The target is a bacterial protein annotated as a putative toxin-antitoxin system toxin component, PIN family.

Target sequence: MKIFFDTNVVVSAIITRGFSFDVIKDSIYKHEVFYTAYLLKEVQKVLSTKFPVSDKTIKNAVSLLKKYFIEGKTSPTIDKICRDPDDNQILADAVANEIEILITADKDLLVFKKYKGITIILPKDYWKL

Starting nanobody (VHH), numbered sequentially: QVQLVESGGGLVQPGGSLRLSCVASGFTVSDYNMNWFRQAPGKEREFVAGVNAVDDKTYYADSVKGRFTVSRDDAKNTVYLQMNSLKPEDTGVYYCKRKDIFTSESLWGQGTQVTVSS

The predicted pose of the binder on its target:
């Protein structure tokens, strides 16, 4: 299946190597996991501004994502693809890349449950696929 | 300590202009997705405009596109909404919202009233 992880899940996997890491590791093995230029920029912004991680750590994390994930296209704008009131480029990118499963902890996205053919789930629900 | 304070609302005639301000305390506005929402009486809160923390790109609801401009002044830690060519349907309480790009948690301001009436 085509899988896309929201920034919060990717960052959690990098920082803690806990539950989110296990989900991503299994998903790379069993599915097609995508990244976009926007996702990488957002992950880098979060790591650099909210966590005490070095530039080397950030660079290594980005390199690993590019190695194991499939490069997708960034959607031009959320206004063109999605009229979501909460401004979500991640959801727009998921639509543009025909993603089947979006894995996120964002409650604003989770209330949709399904959006334009995308099933939106929590990381814990990955194991039910 | 962490708060958003909107100001600049008021009564204005159709075709007029207003500039709303959202002053942030306790955090840096450029680290967060900053949005304007509005709520008319008896209606749900709706998105108006926003600025993205990652790429500084701005977004607009179709109903305000071309008339409203959102901007961010990092030196003043303030987000603005310039509203031009105002219409009666723009009437409502305008709220500033901060969205955390990691936790996805939202913080709302108190709102400022905008009334467009002849």
């Amino acid at each position: 299946m085509k899988i896309f992880f929201d920034t919060n899940v990717v960052v959690s996997a990098i920082i803690t190597r806990g539950f989110s890491f296990d989900v991503i590791k299994d998903s790379i093995y069993k599915h097609e996991v995508f990244y976009t230029a926007y996702l990488l920029k957002e992950v880098q912004k979060v790591l650099s501004t909210k966590f005490p991680v070095s530039d080397k750590t950030i660079k290594n994390a980005v390199s690993l994502l590019k190695k194991y994930f499939i490069e997708g296209k960034t959607s031009p704008t959320i206004d063109k693809i999605c009229r979501d009131p909460d401004d979500n480029q991640i959801l727009a990118d998921a639509v543009a890349n025909e993603i089947e499963i979006l894995i996120t902890a964002d409650k604003d996205l989770l209330v949709f449950k399904k959006y334009k053919g995308i099933t939106i789930i929590l990381p814990k629900d990955y194991w039910k696929l | 300590q962490v708060q958003l304070v909107e100001s600049g609302g008021g009564l204005v005639q159709p075709g007029g202009s207003l500039r709303l301000s959202c002053v942030a305390s306790g955090f840096t506005v450029s680290d967060y997705n900053m949005n304007w929402f509005r709520q008319a009486p008896g209606k749900e809160r709706e998105f108006v405009a926003g600025v993205n923390a990652v790429d500084d790109k701005t977004y607009y609801a179709d109903s305000v596109k071309g008339r409203f401009t959102v901007s961010r002044d990092d030196a003043k830690n303030t987000v603005y909404l310039q509203m031009n060519s105002l219409k009666p349907e723009d009437t409502g309480v305008y709220y500033c919202k901060r969205k955390d790009i990691f936790t996805s948690e939202s913080l709302w301001g108190q709102g400022t009233q905008v009334t467009v009436s002849s």

All structures and changes in binding described here come from computation, not from experiment.

## Candidate 1: Y59L

Tyr59, in the binder's CDR2, rests against target Ile78 and Asp87. With leucine in its place, predicted binding is essentially unchanged, and the starting design remains the parent. Leu59 reaches the same residues, which suggests that this contact needs neither the ring nor its hydroxyl.

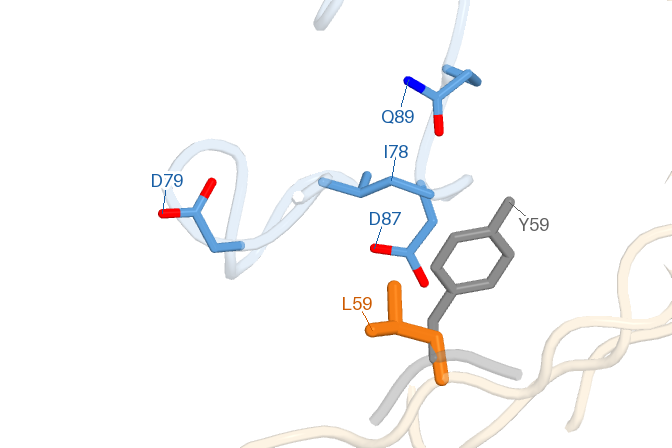
Y59L near target Ile78 and Asp87, with the old side chain in gray, the new one in orange and target residues in blue. Throughout, dashed lines are the polar contacts of just the one model drawn; only those that persist from model to model count as bonds in the text.

## Candidate 2: S30T

Ser30 in CDR1 hydrogen-bonds to target Lys45 through its backbone. Computed binding stays level with threonine, so the parent is kept. The bond persists, as expected for an interaction that does not use the side chain.

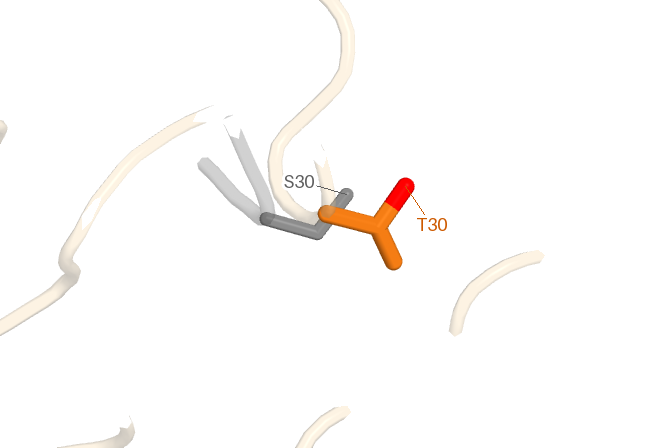
S30T, with no target residue near enough to be drawn.

## Candidate 3: V51K+N52F+Y59R+F102I

In CDR2, Val51 has no steady target contact, Asn52 hydrogen-bonds to and lies against target Tyr38, and Tyr59 meets target Ile78 and Asp87. Phe102 in CDR3 sits among target Asn8, Val11, Val46, Lys50 and Phe51.

Predicted binding is far weaker, and the set is dropped. The candidate cannot be placed reliably on the target, so there are no contacts to show which mutation is responsible.

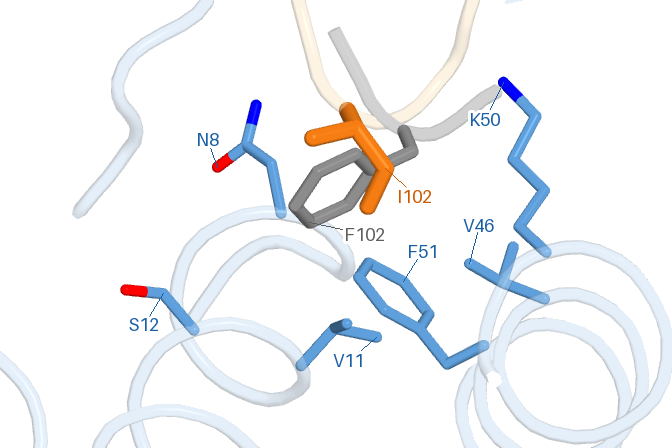
F102I among target Asn8, Val11, Val46, Lys50 and Phe51.

## Candidate 4: T28A+D55T+S104G+E105T

Binder Thr28 and Glu105 make no lasting contact, and Asp55 only grazes target Tyr38. Ser104 in CDR3 touches and hydrogen-bonds to target Asp106.

The combination is computed to be strongly unfavorable, and the parent stands. No dependable binding geometry emerges. Glycine removes the serine hydroxyl and may loosen CDR3, but its effect cannot be separated from those of the other mutations.

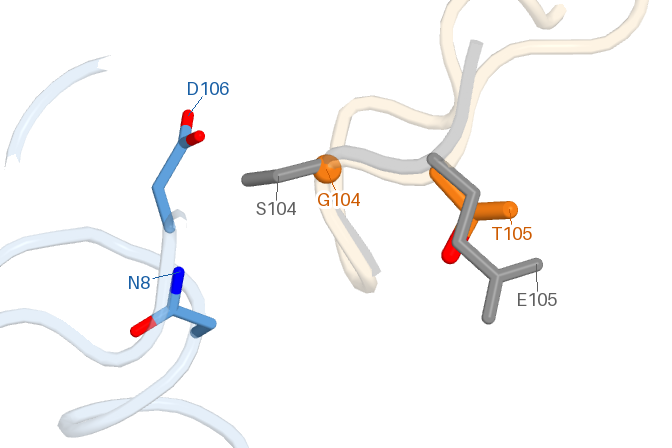
S104G+E105T beside target Asn8 and Asp106.

## Candidate 5: I101L+F102Y+E105T+S106K

These mutations all lie in CDR3. Ile101 leans on target Glu42, Lys45 and Val46, while Phe102 occupies the patch around target Val11, Val46 and Phe51. Glu105 has no steady partner, and Ser106 just brushes target Asp108.

Computed binding goes up, and this candidate becomes the parent. Leu101 keeps the isoleucine's contacts, Tyr102 keeps the phenylalanine's except for target Lys50, and Thr105 remains unengaged. Binder Lys106 forms a salt bridge with target Asp108, while binder Lys99 loses its own bridge to that residue. Added positive charge beside an acidic surface plausibly helps, although no single mutation can be credited.

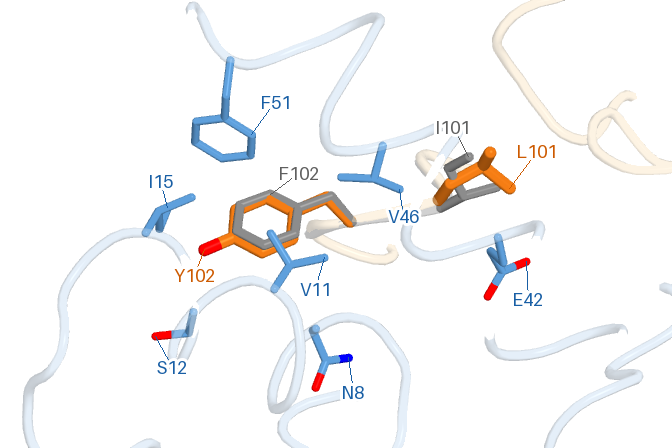
I101L+F102Y with target Asn8, Val11, Glu42, Val46 and Phe51.

## Candidate 6: Y32W+N35D+D100L+S104G

Binder Tyr32 and Asp100 hold target Lys50, by a hydrogen bond and a salt bridge respectively. Binder Asn35 hydrogen-bonds to target Asp86, and Ser104 to target Asp106.

This candidate is expected to be a much weaker binder and is set aside. Its position on the target is uncertain. Possible causes include losing the charge that pairs with Lys50 and placing a carboxylate next to Asp86.

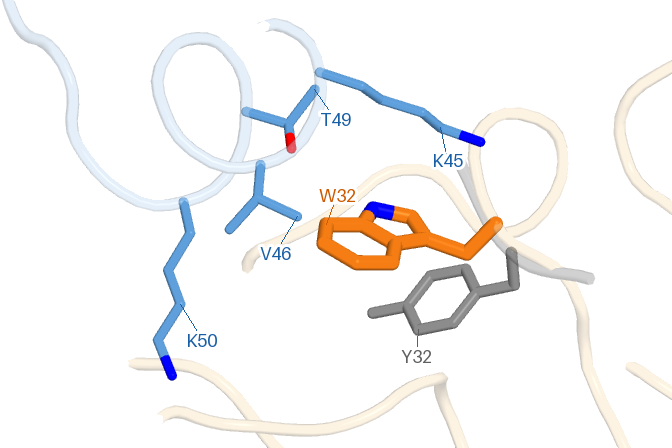
Y32W near target Lys45, Val46, Thr49 and Lys50.

## Candidate 7: K99H

In the parent, Lys99 of CDR3 forms salt bridges with target Asp84 and Asp106. Computed binding goes down sharply with histidine, so lysine stays. His99 merely rests against target Asp86. Being shorter and mostly uncharged at neutral pH, it probably cannot replace a long cation among these aspartates.

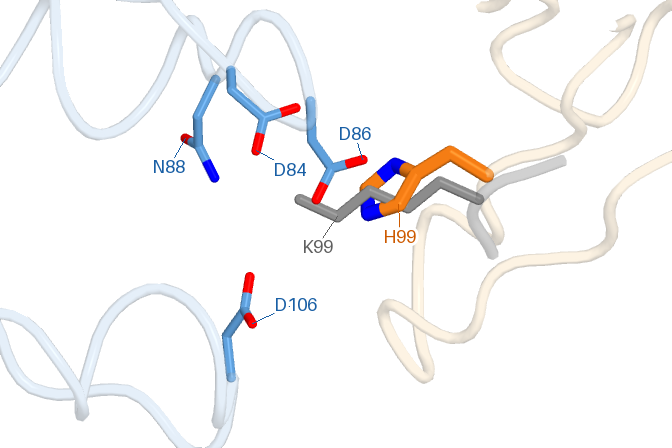
K99H among target Asp84, Asp86 and Asp106.

## Candidate 8: S104P

Proline replaces binder Ser104, a hydrogen-bonding partner of target Asp106. The mutation is computed to be highly unfavorable and is not kept. Pro104 still touches Asp106, but the hydrogen bond is gone. Proline has neither a hydroxyl nor a backbone NH to donate, and its ring may also distort the loop.

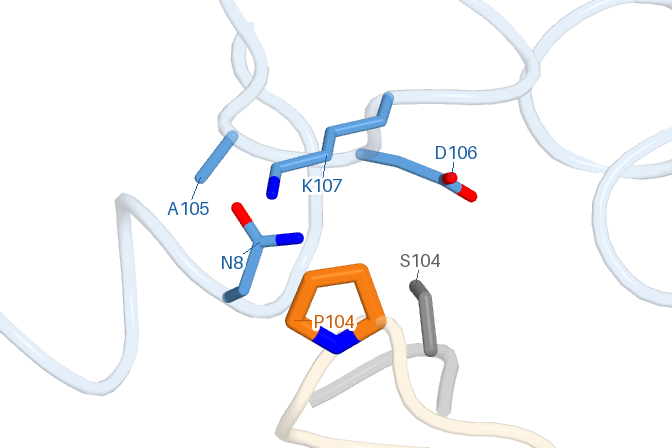
S104P beside target Asn8 and Asp106.

## Candidate 9: N52F

This mutation from candidate 3 now appears alone, replacing the CDR2 asparagine that contacts and hydrogen-bonds to target Tyr38. Predicted binding is weaker, and the parent is retained. Phe52 lies against target Tyr38 and Ile78, but the added nonpolar contact apparently does not repay the lost hydrogen bond.

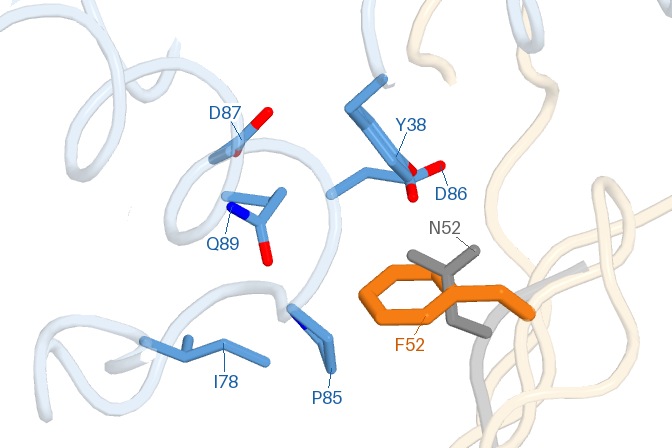
N52F near target Tyr38 and Ile78.

## Candidate 10: Y102L

Binder Tyr102 nestles against target Asn8, Val11, Val46 and Phe51. With leucine, computed binding goes down, so tyrosine remains.

Leu102 touches the same residues and also target Lys50. Elsewhere, binder Lys97 and Lys99 lose their salt bridges to target Asp84, while binder Lys106 gains one to target Asp86. An aromatic ring may fill this patch better and help position the rest of CDR3.

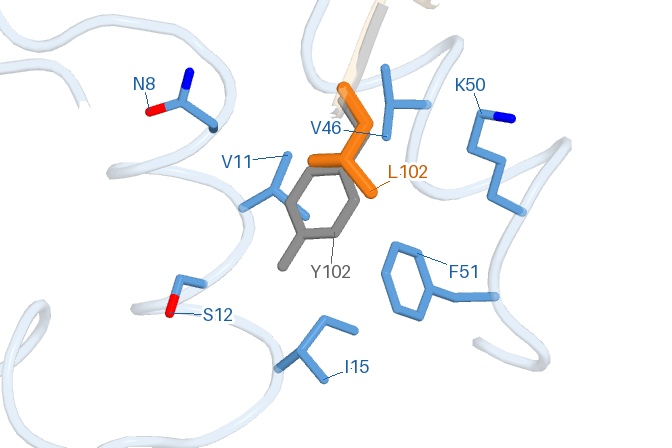
Y102L among target Asn8, Val11, Val46, Lys50 and Phe51.

## Candidate 11: S30V

Valine replaces binder Ser30, whose backbone bonds to target Lys45. The mutation is computed to be roughly neutral and is not carried forward. Val30 keeps the bond, as threonine does, so side-chain polarity seems to matter little here.

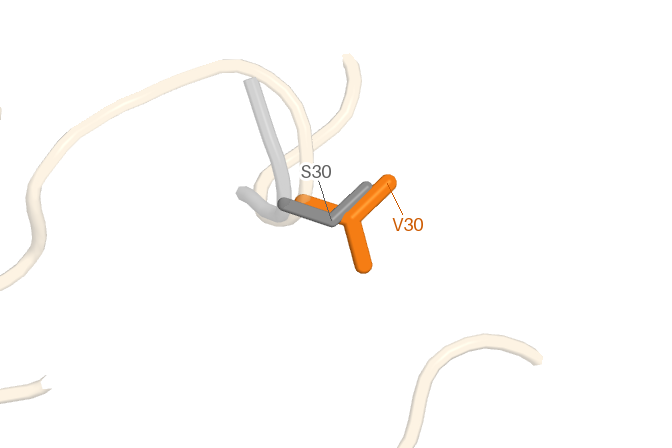
S30V, with no target residue within drawing range.

## Candidate 12: S30T+N35Y+V54E+D100Y

Binder Ser30 and Asn35 hydrogen-bond to target Lys45 and Asp86, respectively. Val54 in CDR2 sits against target Tyr38, Lys41 and Glu42, and Asp100 in CDR3 pairs with target Lys50.

Predicted binding is much weaker, leaving the parent in place. No trustworthy arrangement of the complex is found. As in candidate 6, both Asn35 and Asp100 are replaced, which hints that their polar contacts matter without isolating either one.

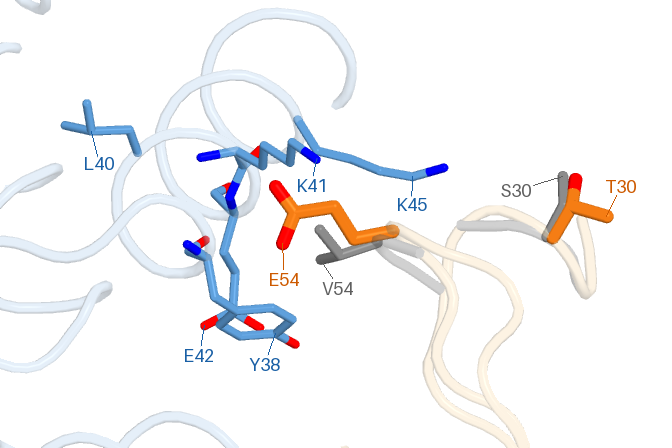
S30T+V54E, overlaid on the parent's pose, with target Tyr38, Lys41, Glu42 and Lys45.

## Candidate 13: S104R

Arginine replaces binder Ser104, which touches and hydrogen-bonds to target Asp106. The result is expected to be a stronger binder and becomes the parent.

Arg104 still lies against Asp106 and forms salt bridges with target Asp6, Glu42 and Asp106, while binder Lys99 gives up its bridge to Asp106. The long side chain appears to carry positive charge into an acidic cluster that serine cannot span. Together with the proline result, this suggests that the site rewards hydrogen-bond donors, especially a charged one.

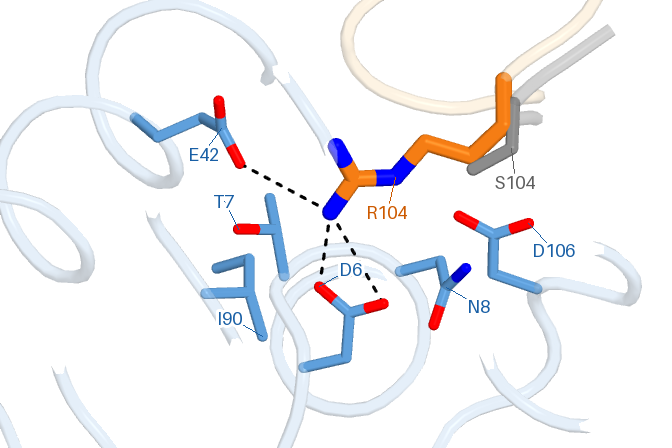
S104R among target Asp6, Glu42 and Asp106.

## Candidate 14: Y102G

Glycine removes the CDR3 ring that contacts target Asn8, Val11, Val46 and Phe51. Computed binding goes down steeply, and the mutation is discarded. Gly102 makes only glancing contact with Asn8 and Val46. The penalty is larger than for leucine, consistent with a largely nonpolar patch that needs filling, though extra loop flexibility may contribute.

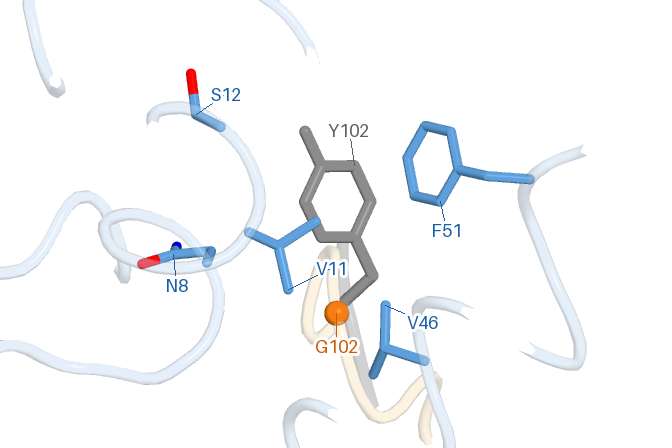
Y102G beside target Asn8, Val11, Val46 and Phe51.

## Candidate 15: Y32D

Tyr32 in CDR1 lies along target Lys50 and hydrogen-bonds to it. Aspartate is computed to be favorable here, making this candidate the parent.

Asp32 forms a salt bridge with Lys50. Binder Lys99 also regains bridges to target Asp106 and Asp108, while binder Asn33 loses a hydrogen bond to target Asp86. A carboxylate probably complements Lys50 better than a neutral hydroxyl does, though the rearranged contacts may share in the gain.

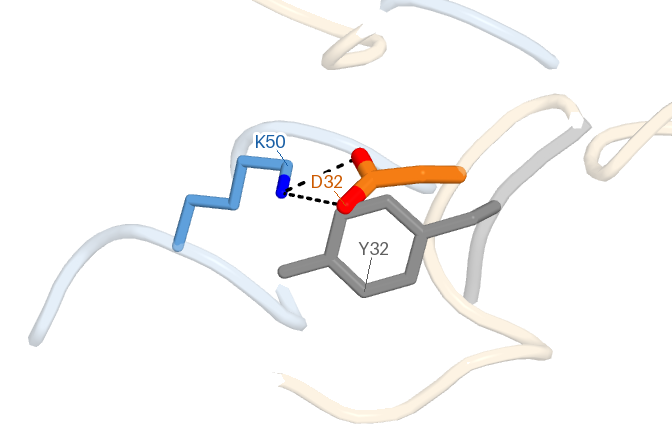
Y32D next to target Lys50.

## Candidate 16: V54Q

Binder Val54 fits against target Tyr38, Lys41 and Glu42. Predicted binding is weaker with glutamine, so valine is kept.

Gln54 retains those contacts, reaches target Lys45 and hydrogen-bonds to Tyr38. However, binder Asn52 loses its hold on Tyr38, and binder Ala53 loses its backbone hydrogen bond to Lys45. The longer side chain seems to gain its contacts by displacing its neighbors.

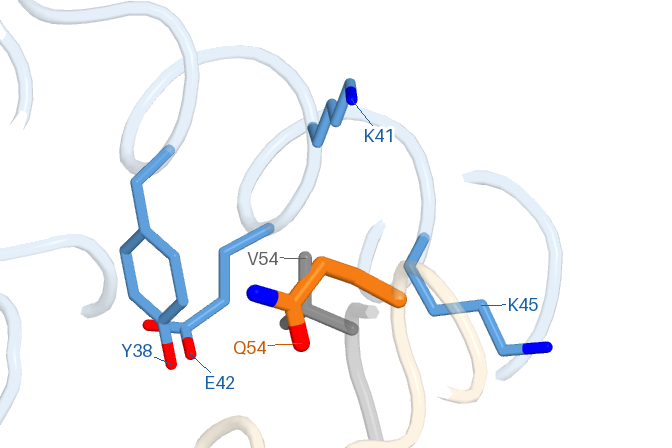
V54Q with target Tyr38, Lys41, Glu42 and Lys45.

## What the target wants from a binder

The best design is candidate 15, which carries Y32D+I101L+F102Y+S104R+E105T+S106K. Its predicted binding is far stronger than that of the starting nanobody, and its interface is modelled with confidence.

Final sequence: QVQLVESGGGLVQPGGSLRLSCVASGFTVSDDNMNWFRQAPGKEREFVAGVNAVDDKTYYADSVKGRFTVSRDDAKNTVYLQMNSLKPEDTGVYYCKRKDLYTRTKLWGQGTQVTVSS

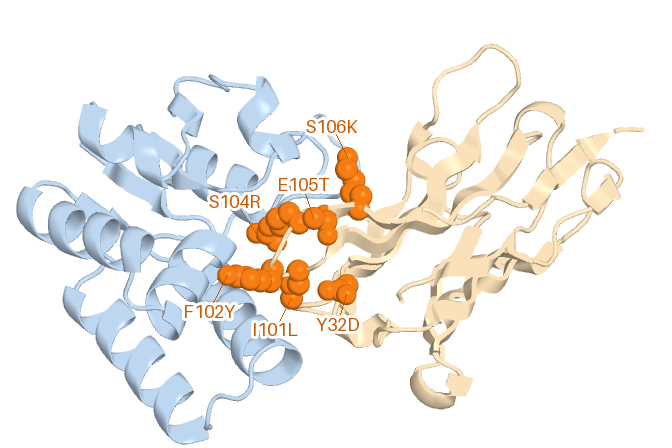
The whole final complex, with the target in pale blue, the binder in pale orange and side chains that differ from the start as orange spheres.

The predictions favor positive charge in CDR3, facing the target's acidic surface. Arg104 reaches target Asp6, Glu42 and Asp106, and Lys99 pairs with target Asp106 and Asp108; single mutations support both choices. Binder Lys97 and Lys106 bridge to target Asp86 and Asp108, respectively, though neither is tested alone. Target Lys50 calls for the opposite charge, supplied by binder Asp32 and Asp100.

The patch around target Val11, Val46 and Phe51 favors an aromatic residue at binder position 102, with an aliphatic neighbor at 101. Near target Tyr38, the predictions prefer a hydrogen-bonding Asn52 and a compact Val54 in CDR2. Binder positions 30 and 59 tolerate the single substitutions tried.

The predictions argue against removing the binder's charge at 99, shrinking the side chain at 102, placing proline at 104, or adding bulk at 52 or 54 at the expense of CDR2's existing hydrogen bonds.